# Edits to a minibinder against a Pseudoalteromonas RanBP2-type domain-containing protein

The target is a RanBP2-type domain-containing protein from Pseudoalteromonas.

Target sequence, possibly one domain of the protein: MTLVYTHENLTLVMNMEAALQSAGIKTYIKNQFSAGGRGEIPCFETWPELWVTSEFQLEQAKEIVANIMSQEQQPDWHCKNCDEQNGAAFDFCWQCDAAKPS

Starting binder sequence: QSPFDKVGGRPMLSNYFFFLIKKKEKGKLSERLIERVEELALAEAERAAREVGVSVEEAKREVKEMAEINKNLARRLLNQ

Predicted complex (target, then binder):
């Protein structure tokens, strides 16, 4: 088993797991209950971890994670019609459907 | 390589989900936004499928399956 992704926000780890599983990659999340189980003790030492169980799928998994993270780096844009913030990947404003400025 | 892969469904849906997380952090996540982002994903799947010459129906079906997972994750955050 090899670690391929970790984040303090479990929901981001679960989203990345869904991305890998959509490619048929076998995954395991370690520490997914650590925040809920600590009670009185801060859980800053144990982030949820996404692991790939098959060595044969590891390179494909790494490529998927890298591609997603590289596209996440693209800047948001603001709609000129309604001033709403939009993700870089949206070609149209989510609120008013105005096209993304070139 | 599946229609989902050919339309870039995996990176698209993950990046759309990152946008929902950013909206949550600003206190602006809503059910309306979650539904609109799925609509944008399905529309993009159709446009991309036509461009690359793969089944529109299969691309949209596969995108919708993963989008449902992402909607459930976003709804959990909305209820926090």
């Amino acid at each position: 088993m090899t670690l391929v992704y970790t984040h303090e926000n479990l929901t981001l780890v679960m989203n990345m797991e869904a991305a890998l599983q959509s490619a048929g990659i076998k995954t395991y999340i370690k520490n997914q209950f650590s925040a809920g189980g600590r009670g009185e003790i801060p859980c800053f030492e144990t982030w949820p971890e996404l692991w790939v169980t098959s060595e044969f799928q590891l390179e494909q998994a790494k490529e998927i994670v890298a591609n997603i993270m590289s596209q996440e780096q693209q800047p948001d844009w603001h709609c000129k019609n309604c001033d709403e913030q939009n993700g870089a990947a949206f070609d149209f404003c989510w609120q008013c459907d105005a096209a993304k400025p070139s | 390589q599946s229609p989902f892969d050919k339309v870039g469904g995996r990176p698209m849906l993950s990046n759309y989900f990152f946008f929902l997380i950013k909206k949550k952090e600003k206190g602006k996540l809503s059910e309306r936004l979650i539904e609109r982002v799925e609509e944008l994903a399905l529309a993009e799947a159709e446009r991309a499928a036509r461009e690359v010459g793969v089944s529109v129906e299969e691309a949209k079906r596969e995108v919708k399956e993963m989008a449902e997972i992402n909607k459930n994750l976003a709804r959990r955050l909305l209820n926090q």

All structures and binding outcomes described here are computed, not measured.

## Pro11→Glu

Pro11→Glu, in binder helix 2, is predicted to be neutral. The proline only grazes target Asn67, Ile68 and Gln71, whereas the glutamate rests against them. The closer contact brings no evident benefit, and the starting binder remains the best design so far.

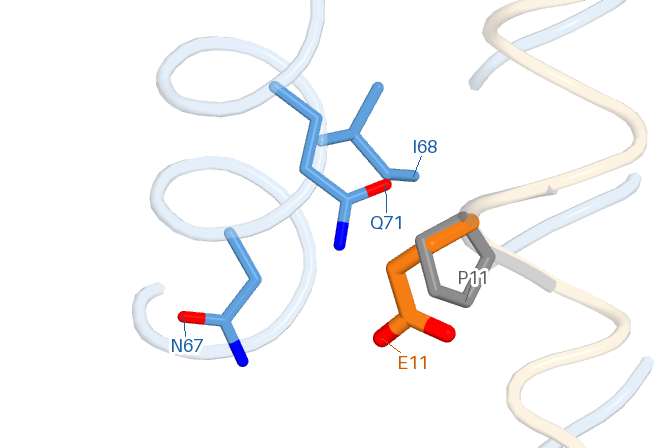
Pro11→Glu beside target Asn67, Ile68 and Gln71, with the old side chain gray, the new one orange and target residues blue. The close-ups each come from a single predicted structure, whose polar contacts are dashed; only those that persist from model to model count as bonds in the text.

## Phe18→Asp, Ile21→Leu and Leu73→Val

Predicted binding is greatly reduced by Phe18→Asp and Ile21→Leu in helix 2 with Leu73→Val in helix 4. Beforehand, binder Phe18 lies against target Leu12, Ile68 and Glu72, binder Ile21 against target Leu12, and binder Leu73 against target Thr11, Met14 and Asn15. The variant cannot be placed reliably on the target and is dropped. Burying a carboxylate at a largely nonpolar site is a plausible cost, but the edits are not separated.

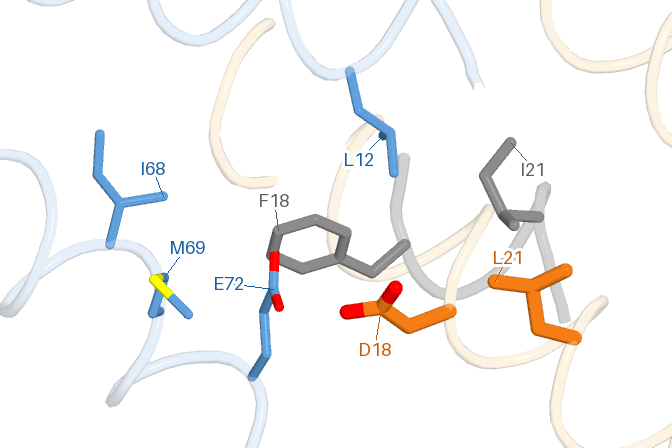
Phe18→Asp and Ile21→Leu with target Leu12, Ile68, Met69 and Glu72.

## Pro11→Glu and Ser14→Ala

With Pro11→Glu and Ser14→Ala, both in helix 2, predicted binding is essentially unchanged. Both new residues touch target Ile68, as the serine does, and the alanine's backbone hydrogen-bonds to target Asn15. Elsewhere, binder Lys22 gains a salt bridge to target Glu72, while binder Asn70 and Leu73 lose target Asn15. Gains and losses may cancel, and the pair is not kept.

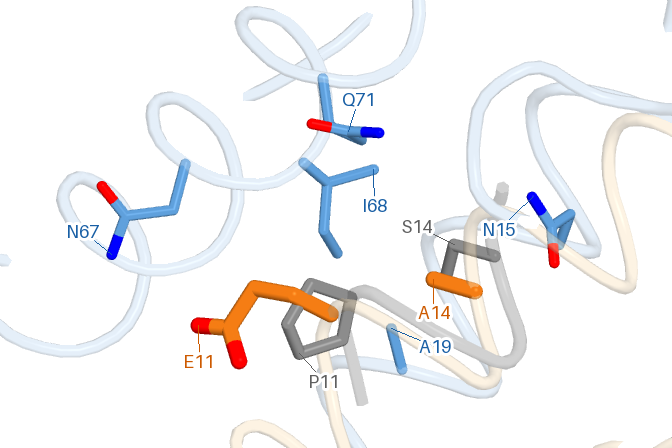
Ser14→Ala and Pro11→Glu with target Asn15, Ala19, Asn67, Ile68 and Gln71.

## Lys26→Leu and Leu77→Thr

Combining Lys26→Leu in helix 2 with Leu77→Thr in helix 4 is computed to be strongly unfavorable. Leucine cannot reproduce the lysine's hydrogen bond to target Gln85, and the smaller threonine hardly reaches target Thr11. Binder Arg10 also loses its packing against target Ala19 and Ile64. Either edit could be responsible, and neither is retained.

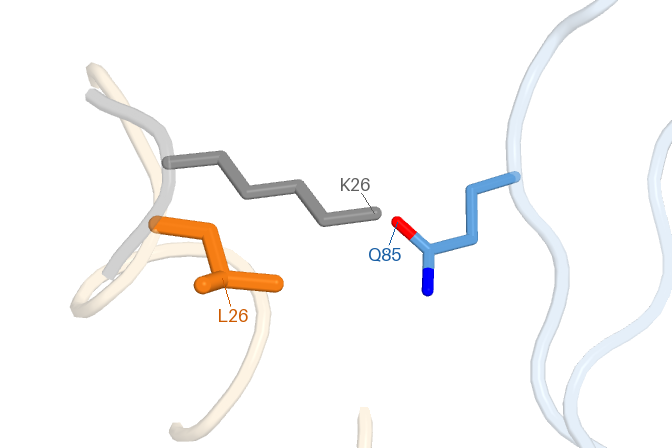
Lys26→Leu beside target Gln85.

## Ser14→Phe, Phe19→Lys and Arg76→Lys

Ser14→Phe and Phe19→Lys in helix 2, with Arg76→Lys in helix 4, are predicted to impair binding severely. Originally, binder Phe19 nestles among target Gln85, Asn86, Gly87, Phe90 and Trp94, while the serine meets target Ile68 and the arginine target Met14. No dependable bound arrangement emerges, and the variant is discarded. Crowding at position 14 or a charge in the aromatic site could each explain this.

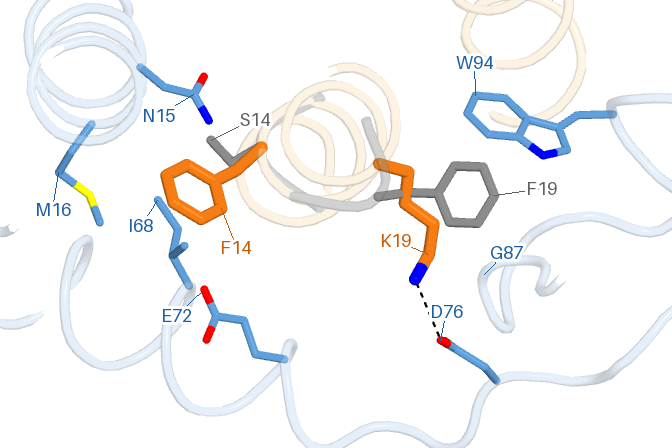
Phe19→Lys and Ser14→Phe with target Asn15, Met16, Ile68, Glu72, Asp76, Gly87 and Trp94.

## Lys22→Arg

Lys22→Arg in helix 2 is predicted to improve binding. The lysine forms a salt bridge with target Asp76, and the arginine pairs with target Glu72 as well. Lysine also reaches both in an earlier, neutral variant, so the advantage may lie in how well the broad guanidinium group shares hydrogen bonds between the carboxylates. This becomes the best design so far.

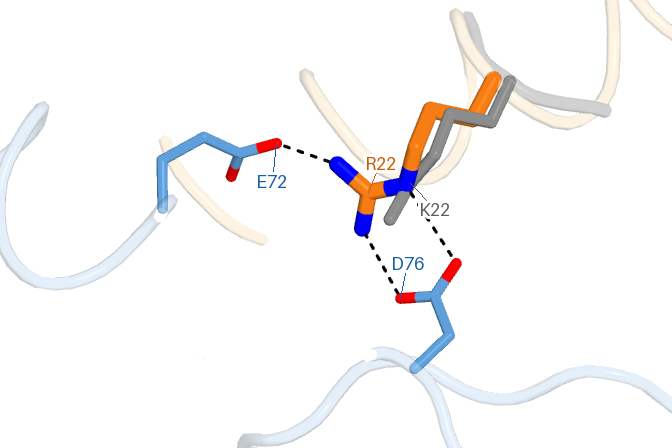
Lys22→Arg with target Glu72 and Asp76.

## Leu33→Asn

Leu33→Asn in helix 3 is predicted to be deleterious. Both side chains contact target Trp94, but a small polar amide is probably a poorer partner for the indole ring than leucine. Binder Met66 also loses contact with target Ala18. Leucine stays.

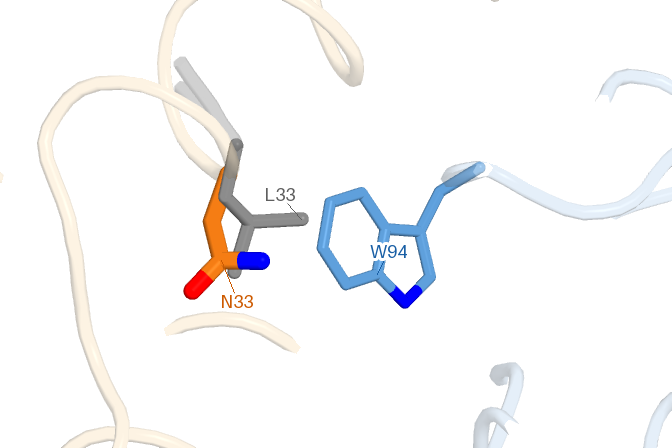
Leu33→Asn beside target Trp94.

## Tyr16→Trp, Leu33→Val and Leu40→Val

Predicted binding is reduced when Tyr16→Trp in helix 2 accompanies Leu33→Val and Leu40→Val in helix 3. Binder position 16 keeps target Phe90 but loses Ala89. Both valines still touch target Trp94, although position 40 no longer reaches target Phe90. Shorter, β-branched residues may cover these rings less well and suit a helix poorly, but the tryptophan could also contribute. The variant is set aside.

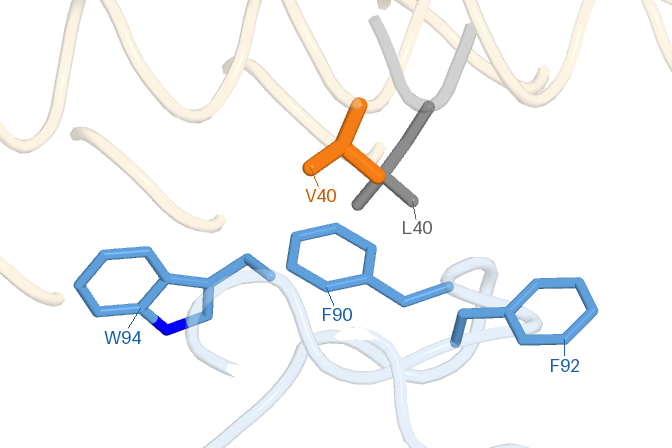
Leu40→Val with target Phe90, Phe92 and Trp94.

## Phe19→Gly and Leu33→Tyr

The variant carrying Phe19→Gly and Leu33→Tyr is computed to be highly unfavorable. Glycine makes no lasting contact where the phenyl ring fills the site between target Gln85, Gly87, Phe90 and Trp94. The tyrosine, like the leucine, lies against target Trp94. The vacated site is the likelier cause, though this is not tested alone, and both edits are dropped.

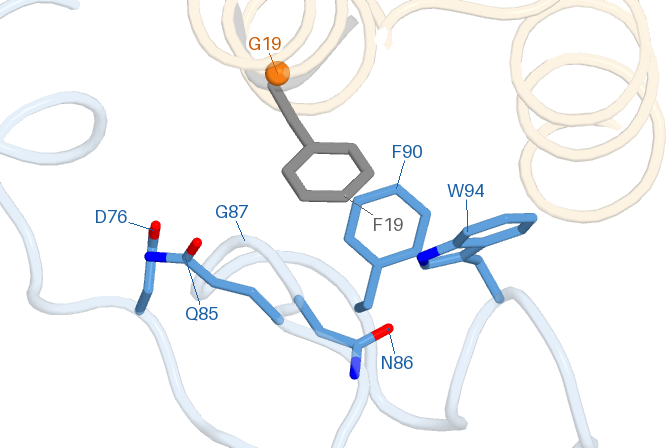
Phe19→Gly with target Asp76, Gln85, Asn86, Gly87, Phe90 and Trp94.

## Ser14→Ala

On its own, Ser14→Ala leaves predicted binding about the same. Serine and alanine both sit against target Ile68, suggesting that the hydroxyl adds little. The best design so far still carries only Lys22→Arg.

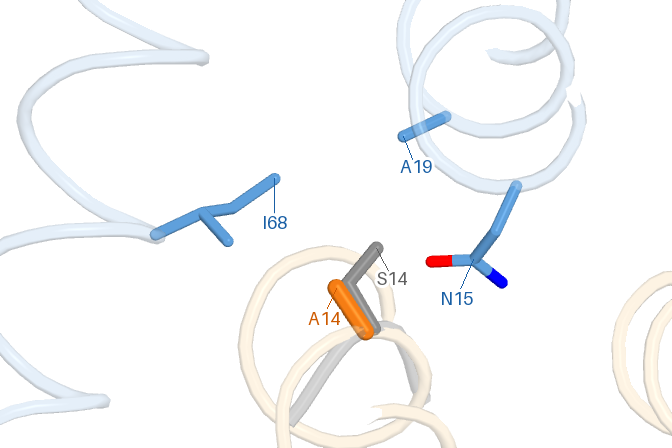
Ser14→Ala with target Asn15, Ala19 and Ile68.

## Pro11→Glu and Lys23→Met

Together, Pro11→Glu and Lys23→Met in helix 2 are predicted to be beneficial. Binder position 11 only skims the target before and after. Position 23 trades a salt bridge with target Glu84 for packing against target Gln85, which binder Lys26 now also leans on. An exposed salt bridge can be worth less than close packing, and the earlier neutrality of Pro11→Glu hints that methionine matters more, though it is not tested alone. Both edits are carried forward.

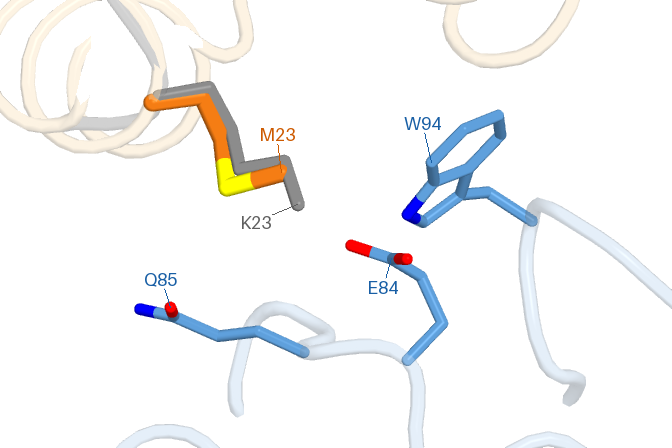
Lys23→Met with target Glu84, Gln85 and Trp94.

## Lys28→His, Leu40→Tyr and Ile69→Met

Lys28→His in a loop, Leu40→Tyr in helix 3 and Ile69→Met in helix 4 are jointly predicted to impair binding. The histidine loses a marginal contact with target Glu84. The tyrosine keeps target Phe90 and Trp94, adds Phe92, and hydrogen-bonds to the target backbone at Asp91 and Phe92, while the methionine settles against target Ala18. Binder Arg36, however, loses its salt bridge to target Asp97, which may outweigh these additions. None of the edits is kept.

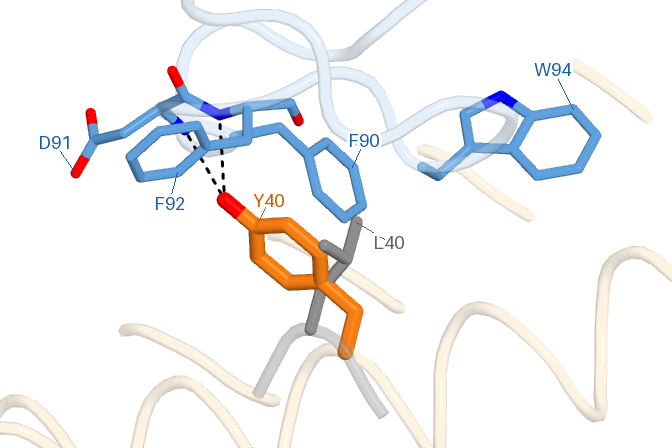
Leu40→Tyr with target Phe90, Asp91, Phe92 and Trp94.

## Ser14→Ala, Ile21→Glu and Lys24→Tyr

The helix 2 combination of Ser14→Ala, Ile21→Glu and Lys24→Tyr is computed to be favorable. The glutamate preserves the isoleucine's contact with target Leu12 and adds a hydrogen bond to target Asn9. The alanine stays against target Ile68, and its backbone bonds to target Asn15. Neither residue at binder position 24 engages the target consistently. Since Ser14→Ala alone is neutral, the glutamate's polar tip is a plausible but unproven source of the gain. This variant becomes the best design so far.

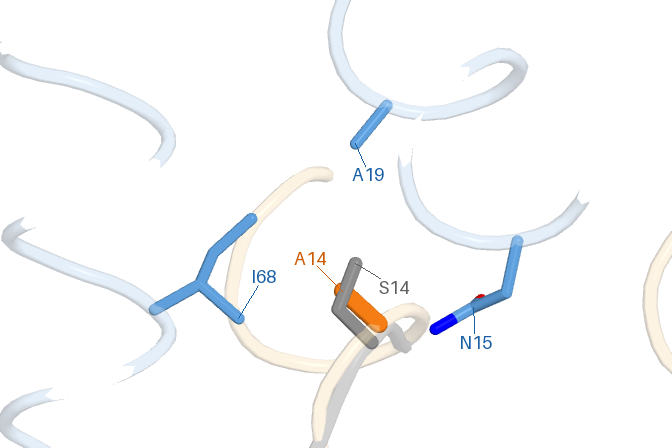
Ser14→Ala near target Asn15, Ala19 and Ile68.

## Arg22→Lys and Leu73→Arg

Predicted binding falls sharply with Arg22→Lys and Leu73→Arg. The lysine keeps the salt bridge to target Asp76 but not that to Glu72, undoing an earlier gain. In helix 4, the new arginine retains the leucine's contact with target Met14 but loses target Asn15, and its charge may suit this spot poorly. Both edits may contribute, and neither is adopted.

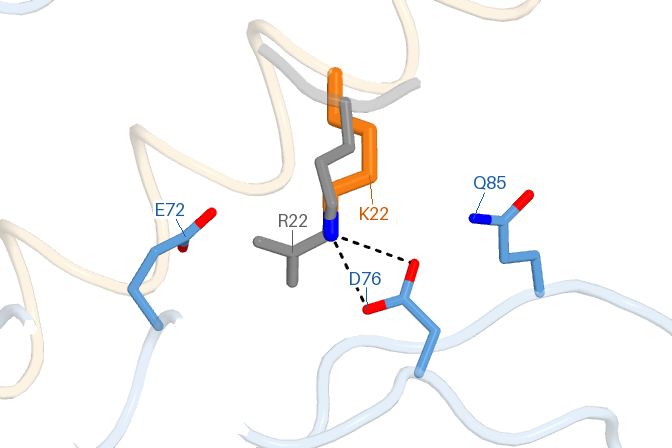
Arg22→Lys with target Glu72, Asp76 and Gln85.

## Glu11→Gln, Asn15→His and Arg22→Val

Glu11→Gln, Asn15→His and Arg22→Val, all in binder helix 2, are predicted to be strongly deleterious. Before editing, binder Glu11 and Asn15 merely brush the target around Ile68 and Gln71, while binder Arg22 bridges target Glu72 and Asp76. Valine cannot form such ion pairs, but the variant's placement is too uncertain to establish a cause. It is not pursued.

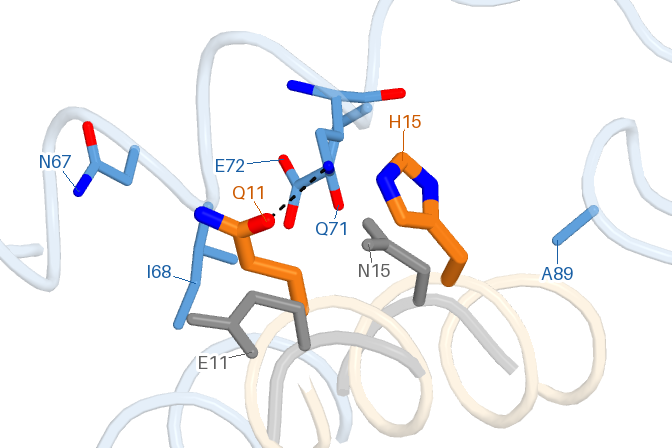
Binder edits Asn15→His and Glu11→Gln with target Asn67, Ile68, Gln71, Glu72 and Ala89.

## Arg32→Met

Arg32→Met in helix 3 greatly reduces predicted binding. The arginine hydrogen-bonds to target Gln95, whereas methionine rests on target Trp94. Farther away, binder Phe18 loses target Met69 and binder Arg76 loses target Thr11. Nonpolar contact apparently cannot replace the hydrogen bond, or perhaps the positive charge facing an acidic target. Arginine is retained.

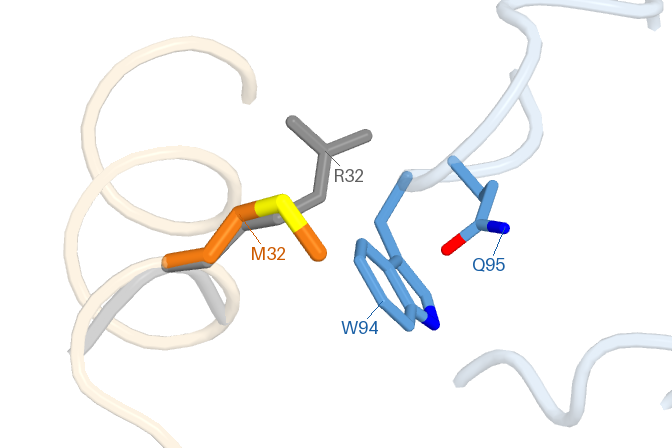
Arg32→Met with target Trp94 and Gln95, the old binder superimposed on the new pose.

## Arg32→Leu

Arg32→Leu is computed to be very unfavorable. Leucine likewise exchanges the bond to target Gln95 for contact with target Trp94, and binder Arg76 again parts from target Thr11. Similar results from differently shaped hydrophobic residues suggest that polarity or charge is what matters here. The best design so far stands.

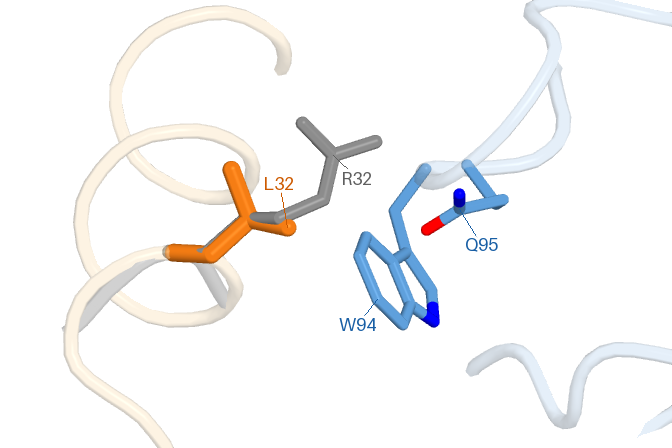
Arg32→Leu with target Trp94 and Gln95, the old binder overlaid on the new pose.

## Glu21→Ile, Arg22→Lys and Met23→Lys

Glu21→Ile, Arg22→Lys and Met23→Lys restore the starting residues and are predicted to impair binding greatly. The isoleucine touches target Thr11 and Leu12 but cannot hydrogen-bond to target Asn9. Binder Lys23 regains target Glu84 at the expense of packing against target Gln85. Binder Lys22 still pairs with target Glu72 and Asp76, so those salt bridges alone do not preserve predicted binding. The result agrees with the earlier gains at these positions, and the reversions are discarded.

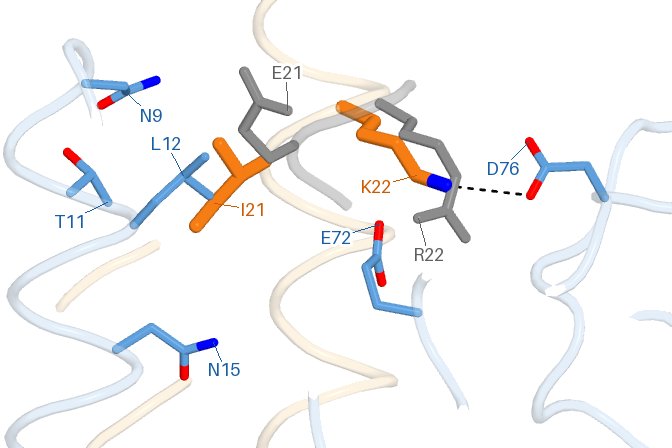
Glu21→Ile and Arg22→Lys with target Asn9, Thr11, Leu12, Asn15, Glu72 and Asp76.

## The final design and what the predictions favor

The best design overall carries Pro11→Glu, Ser14→Ala, Ile21→Glu, Lys22→Arg, Lys23→Met and Lys24→Tyr. Its predicted binding is greatly improved over the start, and its interface is modelled with confidence.

Final binder sequence: QSPFDKVGGREMLANYFFFLERMYEKGKLSERLIERVEELALAEAERAAREVGVSVEEAKREVKEMAEINKNLARRLLNQ

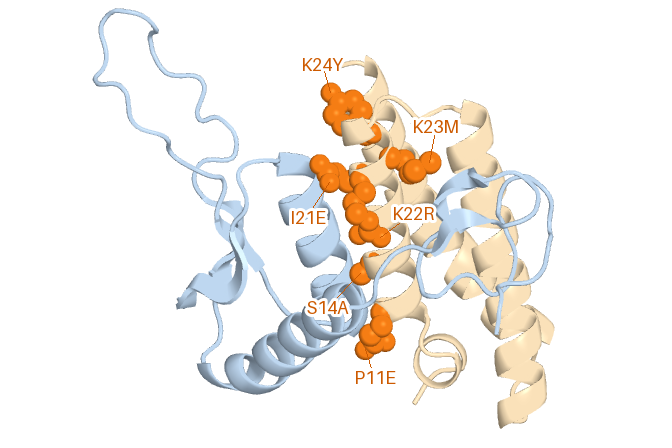
The final complex, with the target pale blue, the binder pale orange and side chains that differ from the start as orange spheres.

The predictions favor an aromatic center on helix 2. Binder Phe17 and Phe18 cover the target's helical surface around Leu12 and Ile68, and binder Phe19 fits beside target Phe90 and Trp94. Binder Leu33, Val37 and Leu40 extend the nonpolar cover over those rings, while binder Leu73 and Leu77 meet target Met14 and Thr11, respectively. Among these, only Leu33 is tested alone.

Around this center, the clearest preferences are for arginine at binder position 22, facing target Glu72 and Asp76, and at position 32, facing target Gln95. Combined edits support glutamate at 21 near target Asn9, and methionine at 23 and lysine at 26 near target Gln85. Binder Arg10 and Arg36 bond to the target backbone, although neither is edited. Position 11 accepts proline or glutamate, and position 14 serine or alanine.

The predictions disfavor hydrophobic replacements for binder Arg32 and a small polar residue at 33. Less directly, they argue against charging or removing the rings at 18 and 19, adding bulk at 14, and replacing the leucines at 40, 73 and 77. Added contact alone is a poor guide, especially when it comes at the cost of the bonds that the binder's arginines make.